Side-chain substitutions in a minibinder for a bdelloid IST1 homolog

This site on the IST1 homolog from Bdelloidea posed a problem of mixed chemistry. Its helices present aromatic and aliphatic side chains, which favor burial, alongside acidic and basic ones, which need water or a polar partner. An 85-residue helical minibinder had to accommodate both. Every structure and every effect on binding described here came from computation, and none from experiment.

Target sequence: MPDNKWTADLKTVLQVAKARLDVREKKKSEQVAKERYTVADYVRNNKVPRARIAVEHLVREDYKIEAMDRIEAYLDTLLMRMQLIKDRPKNGAVDPAIEQPLANFFMGCTISYTRYT

Starting binder: PLSPAERAERARARRVVAEIRRRSRETGELFFEAVRLRREGAPEAEIERQKARAYRAAIRGILFIVEAFLESEEVAVQFFFPDYQ

Backbone model:
Amino acid sequence: MPDNKWTADLKTVLQVAKARLDVREKKKSEQVAKERYTVADYVRNNKVPRARIAVEHLVREDYKIEAMDRIEAYLDTLLMRMQLIKDRPKNGAVDPAIEQPLANFFMGCTISYTRYT
Amino acid sequence: PLSPAERAERARARRVVAEIRRRSRETGELFFEAVRLRREGAPEAEIERQKARAYRAAIRGILFIVEAFLESEEVAVQFFFPDYQ
């Protein structure tokens, strides 16, 4: 494959993936925002058992949003690197500029991060 | 406590996450091989062939991850927050 076609294909995949994830994340965020008001109503009306159940659901939904945010941030990082390659001479340092970030992305996908940092 | 359906979904998600991690390791290794070839002064044609292999794997890997997350939000949670139960 020519490098220009390969680079364009990868950029397209990243852009489409980001757009699909962004739509899903925004819809989930709107749903969670509505659920927060529901929890507030349960608390205001002293419906503690219902409030507890709704909070548990809300926490799980927040984890889903955070997960989508994390993958979107990785895709944004890759897209930024792709743009730098596009703005530089083809035969220069272009290949190291994207090859290492891609390798790091996938190696990061092989291990879990802990909450202890 | 989890329902039987929720336990089954989490078990499926764990298997999908394992597949994501396996594919990601393989893809990363393809990129590292291209870097090694360049560092060692391999012929440009050989470097370009290895780079093409790595890029094809990257496209497939990104699509696999994104489709998995879109099909199951539980996969996304387990991928980023494996300690969450």

Each candidate was made from, and compared with, the parent sequence, meaning the best design up to that point. Substitutions always refer to the binder.

Candidate 1. Leu70Pro: a worse binder, by prediction. In the binder's second helix, Leu70 had packed against the target's Arg20, Leu21 and Arg24. Proline kept a backbone hydrogen bond to Arg24 but gave up that packing, and binder Phe31 also lost contact with target Glu99. Proline has little reach and no amide hydrogen to donate within a helix, so both lost burial and local strain may have contributed. The parent sequence was kept.

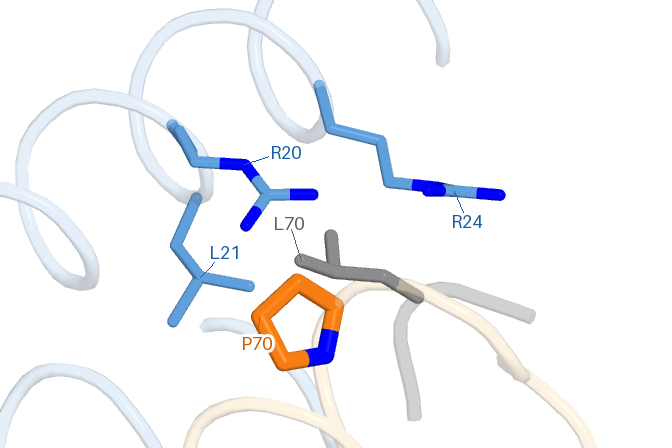
Leu70Pro beside target Arg20, Leu21 and Arg24, with the old side chain in gray, the new one in orange and the target's residues in blue. In every panel, a dashed line is a polar contact in that particular model; the description keeps to bonds found in a majority of the models.

Candidate 2. The Arg56Glu, Phe69Arg form of the binder was predicted to grip the target far less tightly. These second-helix residues had rested on the target's Trp6 and Ile71, respectively. The variant could not be placed reliably on the target, leaving no new contacts to interpret. Putting a charge where an aromatic ring had covered isoleucine was a plausible cause, but the effects of the two substitutions could not be separated. Both were discarded.

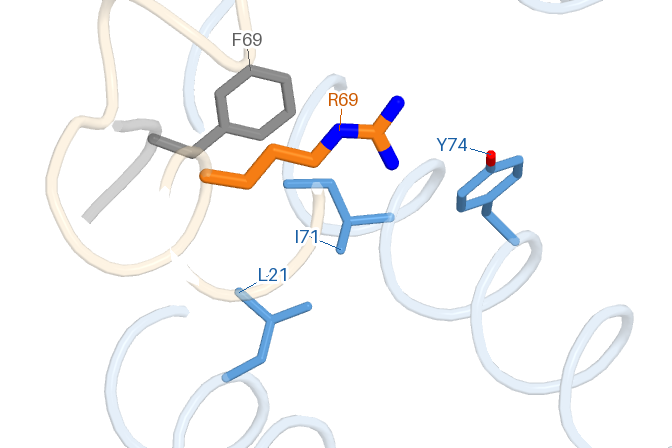
Phe69Arg with target Leu21, Ile71 and Tyr74.

Candidate 3. One would have expected the Lys51Ala variant to bind about as tightly as the parent sequence. Lys51, in the second helix, had formed a salt bridge with target Asp3 and packed on Glu99. Alanine instead touched target Val94, while binder Arg38 gained a hydrogen bond to the Val94 backbone and packing on Pro96. These gains may have offset the lost ion pair. The substitution was not carried forward.

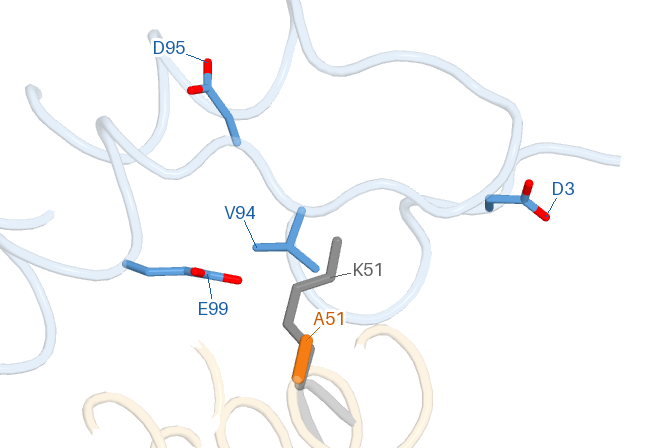
Lys51Ala with target Asp3, Val94, Asp95 and Glu99.

Candidate 4. For Arg56Tyr with Glu67Asp, both in the second helix, the computed call was no real difference. Tyrosine did not maintain the arginine's contact with target Trp6, while the shorter aspartate still formed the salt bridge to target Arg20. Binder Tyr84 gained packing on target Val59. Position 56 thus appeared able to give up Trp6, which suggested that this loss alone had not caused the result for candidate 2. Neither substitution was kept.

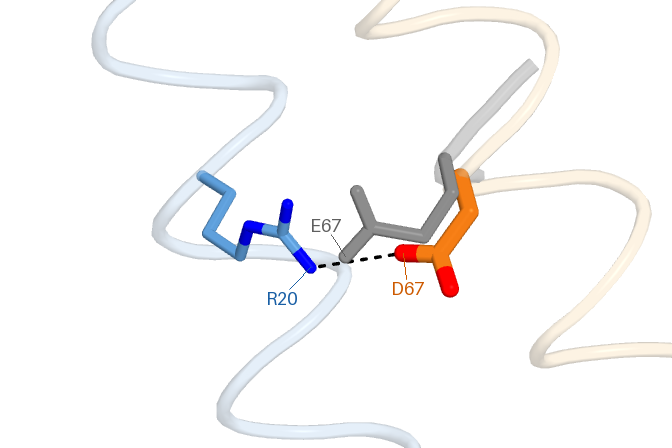
Glu67Asp opposite target Arg20.

Candidate 5. Incorporating Glu48His and Phe79Leu was predicted to leave affinity essentially unaltered. Glu48, in the second helix, had sat near the like charge of target Asp3; histidine removed that pairing but only grazed target Met1 and Ala93. In the third helix, Leu79 packed on target Cys109 as phenylalanine had. Elsewhere, binder Tyr84 gained target Val59, binder Tyr55 lost target Trp6, and binder Glu73 lost its salt bridge to target Lys64. The parent sequence stood.

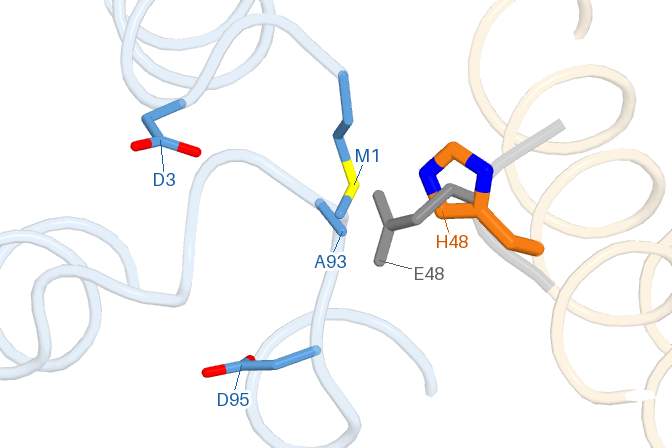
Glu48His with target Met1, Asp3, Ala93 and Asp95.

Candidate 6. Glu48Lys: no appreciable change in predicted binding. The charge reversal turned the repulsive pairing with target Asp3 into a salt bridge, and binder Glu73 gained packing on target Lys28. Asp3 lies near the target's amino terminus, where an ion pair may be too exposed or mobile to be worth much. That reading also fitted the results with His48 and Ala51. Glu48 was retained.

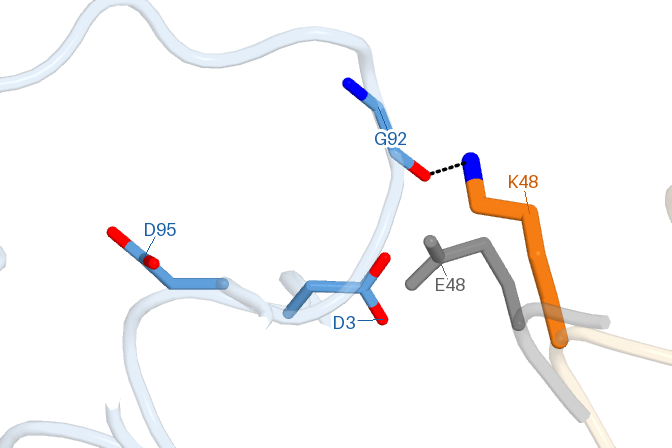
Glu48Lys with target Asp3, Gly92 and Asp95.

Candidate 7. The Ile62Val form of the binder gripped the target about as tightly in the model. From the second helix, Ile62 had packed on target Val13, Leu14 and Phe106. Valine, one carbon smaller, kept only Leu14, and binder Glu73 lost its salt bridge to target Arg24. The contacts did not explain why these losses cost so little, although the position did remain hydrophobic. Isoleucine stayed.

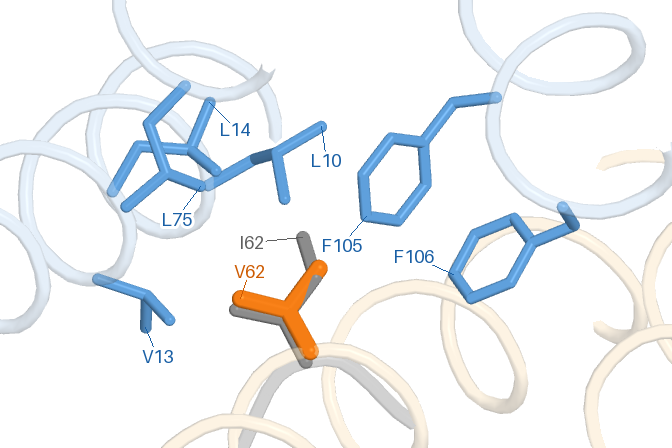
Ile62Val among target Leu10, Val13, Leu14, Leu75, Phe105 and Phe106.

Candidate 8. One would have expected the Phe79Val variant to bind much as the parent sequence did. Valine preserved the contact with target Cys109, and binder Ala58, Ile62 and Ile65 gained packing on target Leu102, Phe105 and Phe106, respectively. Since leucine had also served here, position 79 seemed to accept nonpolar side chains of quite different sizes, with no need for a ring. The substitution was not adopted.

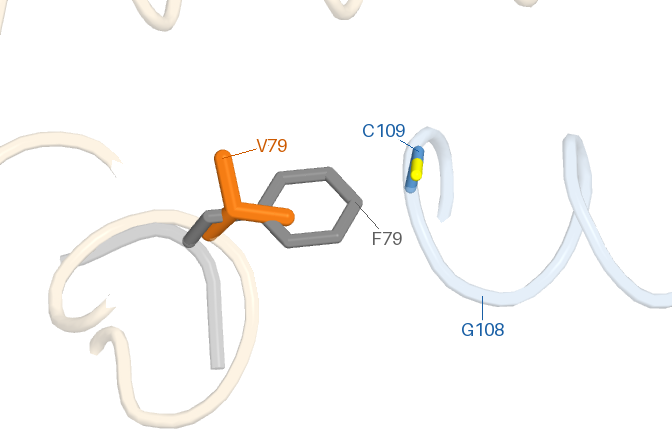
Phe79Val beside target Gly108 and Cys109.

Candidate 9. For Phe31Tyr, the computed call was little or no difference. Phe31, in the first helix, had packed on target Glu99 and Leu102, whereas tyrosine, with its added hydroxyl, held no consistent contact. Binder Ile62 exchanged target Leu14 for Phe105, and binder Ala58 and Leu70 lost packing on target Phe106 and Arg24, respectively. The unchanged outcome was hard to account for from these contacts. Phenylalanine was kept.

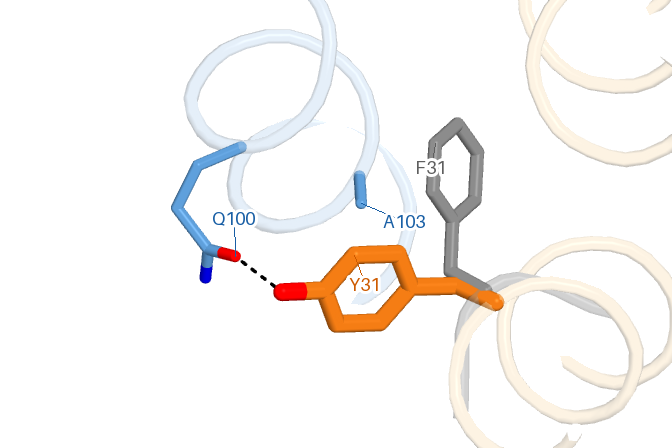
Phe31Tyr near target Gln100 and Ala103, with the old binder laid onto the new pose.

Candidate 10. Incorporating Glu67Gly was not predicted to alter affinity noticeably. Removing the side chain abolished the salt bridge to target Arg20, while binder Arg21 gained a contact with target Ser112. Glutamate, aspartate and glycine had now all been tolerated at position 67, suggesting that this ion pair did little more than repay the cost of taking its charges out of water. The parent sequence was unchanged.

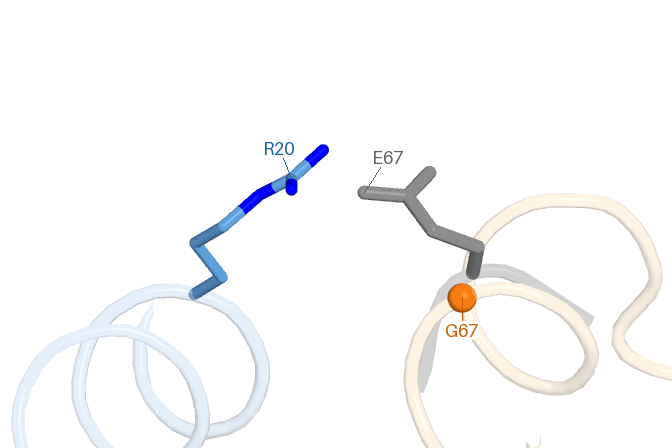
Glu67Gly opposite target Arg20.

Candidate 11. Ser24Leu: about the same predicted binding. In the first helix, Ser24 had lain against target Phe106 and Cys109. Leucine packed on Phe105 and Phe106 instead, and the binder shifted on the target, bringing its Ala58 onto Leu102 and its Ile62 onto Phe105. The larger side chain suited this aromatic surface chemically, but seemed to rearrange the fit without improving it. Serine was retained.

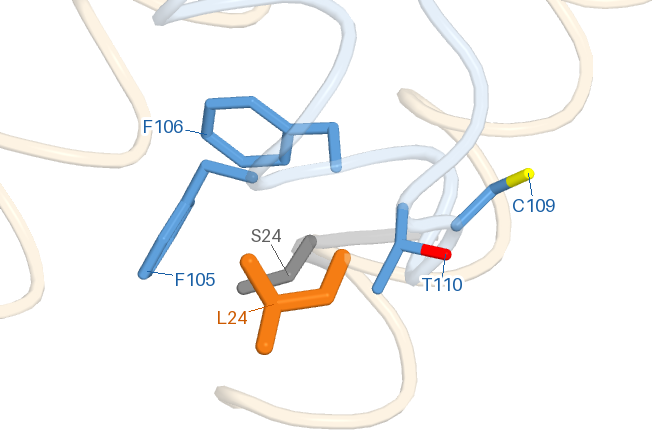
Ser24Leu with target Phe105, Phe106, Cys109 and Thr110.

Candidate 12. The Gly28Ala form of the binder was predicted to grip the target more tightly. Gly28, one turn further along the first helix, had scarcely reached target Phe106 and Met107; the alanine methyl group packed on both. Binder Arg21 also gained target Ser112, binder Arg25 a backbone hydrogen bond to target Thr110, and binder Tyr55 packing on target Leu10. The methyl probably filled a small hydrophobic gap, and alanine's greater helix propensity may have helped. This candidate became the parent sequence.

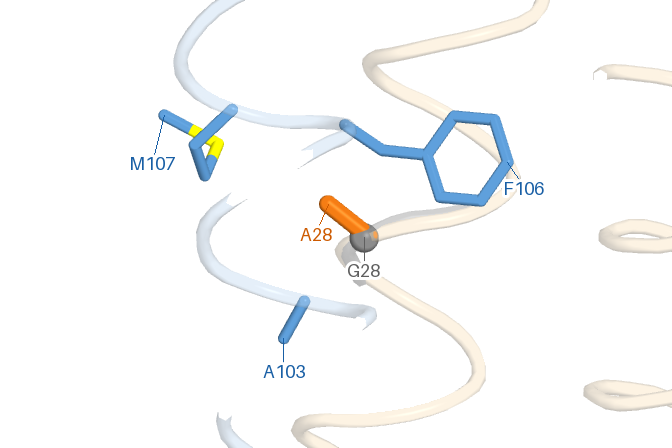
Gly28Ala facing target Ala103, Phe106 and Met107.

Candidate 13. One would have expected the Ile59Lys variant to bind more tightly than the new parent sequence. Ile59, in the second helix, had packed on target Asp9 and Leu10. Lysine packed on Trp6 and Leu10 and formed a salt bridge with Asp9. Nearby, binder Tyr55 exchanged target Leu10 for Pro2 and a backbone hydrogen bond to Trp6, although binder Ala52 lost Trp6 and binder Arg25 lost its bond to Thr110. Lysine apparently matched both aspects of this patch, offering methylene groups to the hydrophobic residues and an amine to the carboxylate. It was carried forward.

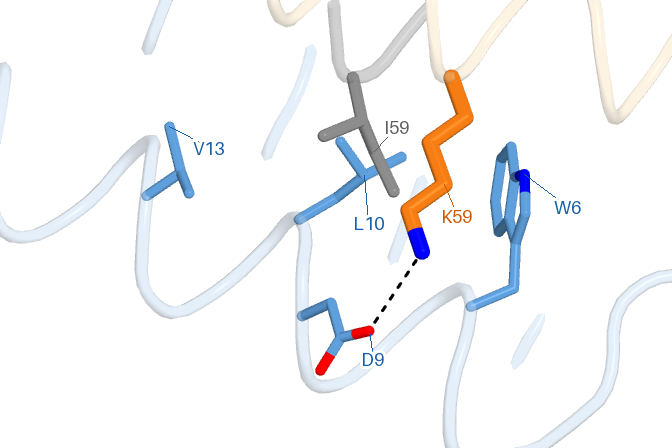
Ile59Lys with target Trp6, Asp9, Leu10 and Val13.

Candidate 14. For Ile65Met, the computed call was better binding. In the second helix, isoleucine had just brushed target Cys109, and methionine made an equally marginal contact with target Leu78. Elsewhere, binder Val35 gained packing on target Glu99, and binder Tyr55 on target Ile85. The direct contacts did not explain the gain; a flexible, unbranched side chain may have let the helices settle differently. Met65 joined the parent sequence.

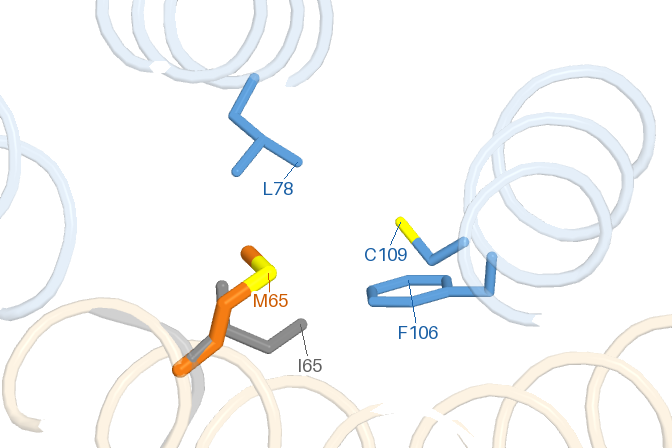
Ile65Met with target Leu78, Phe106 and Cys109.

Candidate 15. Incorporating Pro1Gly and Ala34Leu was predicted to boost affinity. Neither residue at position 1 engaged the target consistently. In the first helix, Ala34 had only skimmed target Val94, whereas leucine packed on Glu99. Binder Arg38 and Lys51 formed salt bridges with target Asp95, and Met65 reached target Phe105. In exchange, binder Phe31 lost target Phe106, and Tyr55 lost Ile85 and a hydrogen bond to Glu99. The contacts made Leu34 the likelier contributor, but neither substitution was tested alone. Both were kept.

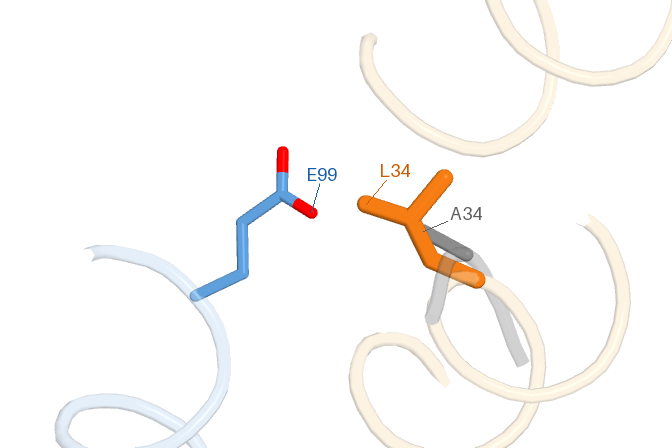
Ala34Leu beside target Glu99.

Candidate 16. Lys59Ile: a worse binder, according to the model. The restored isoleucine packed on target Trp6, Asp9 and Leu10 but could not form the salt bridge with Asp9. Binder Tyr55 lost target Pro2 and its backbone hydrogen bond to Trp6, and binder Arg38 lost its salt bridge to target Asp95. The preference for lysine therefore held in a second background, supporting the inference that this patch needed a charge partner as well as packing. Lys59 stayed.

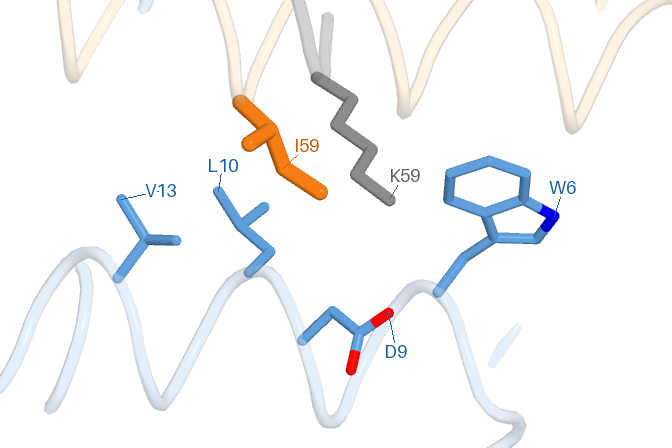
Lys59Ile with target Trp6, Asp9, Leu10 and Val13.

The best design overall was candidate 15, carrying Pro1Gly, Gly28Ala, Ala34Leu, Ile59Lys and Ile65Met. It was predicted to bind far better than the starting design, with a confidently modelled interface.

Final binder: GLSPAERAERARARRVVAEIRRRSRETAELFFELVRLRREGAPEAEIERQKARAYRAAKRGILFMVEAFLESEEVAVQFFFPDYQ

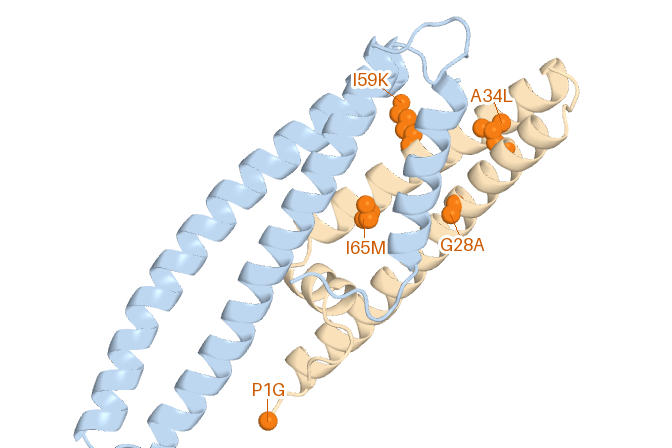
The whole final complex, with the target in pale blue, the binder in pale orange and the side chains that differ from the start as orange spheres.

The predictions favored a broad nonpolar face with selectively placed charge. In the first helix, Ala28 supplied a small side chain for target Phe106 and Met107, while Phe31, Phe32 and Leu34 covered the stretch from target Glu99 to Met107. In the second, position 59 favored a long, basic side chain able to lie across target Trp6 and Leu10 and pair with Asp9, and position 65 favored methionine over isoleucine. Hydrophobic Ile62, Phe69 and Leu70 covered target Phe106, Ile71 and Leu21, respectively. The model also placed binder Phe80, Phe81 and Tyr84 along the target helix from Arg60 to Tyr74, and Arg38 and Lys51 at Asp95, though the first four were never varied.

The predictions argued against proline at 70, a return to glycine at 28 or isoleucine at 59, and the combination of Glu56 with Arg69. They gave no reward for extra bulk at 24 or for a new salt bridge from position 48 to target Asp3. They favored a charge where the same side chain could also pack against the target's hydrophobic surface.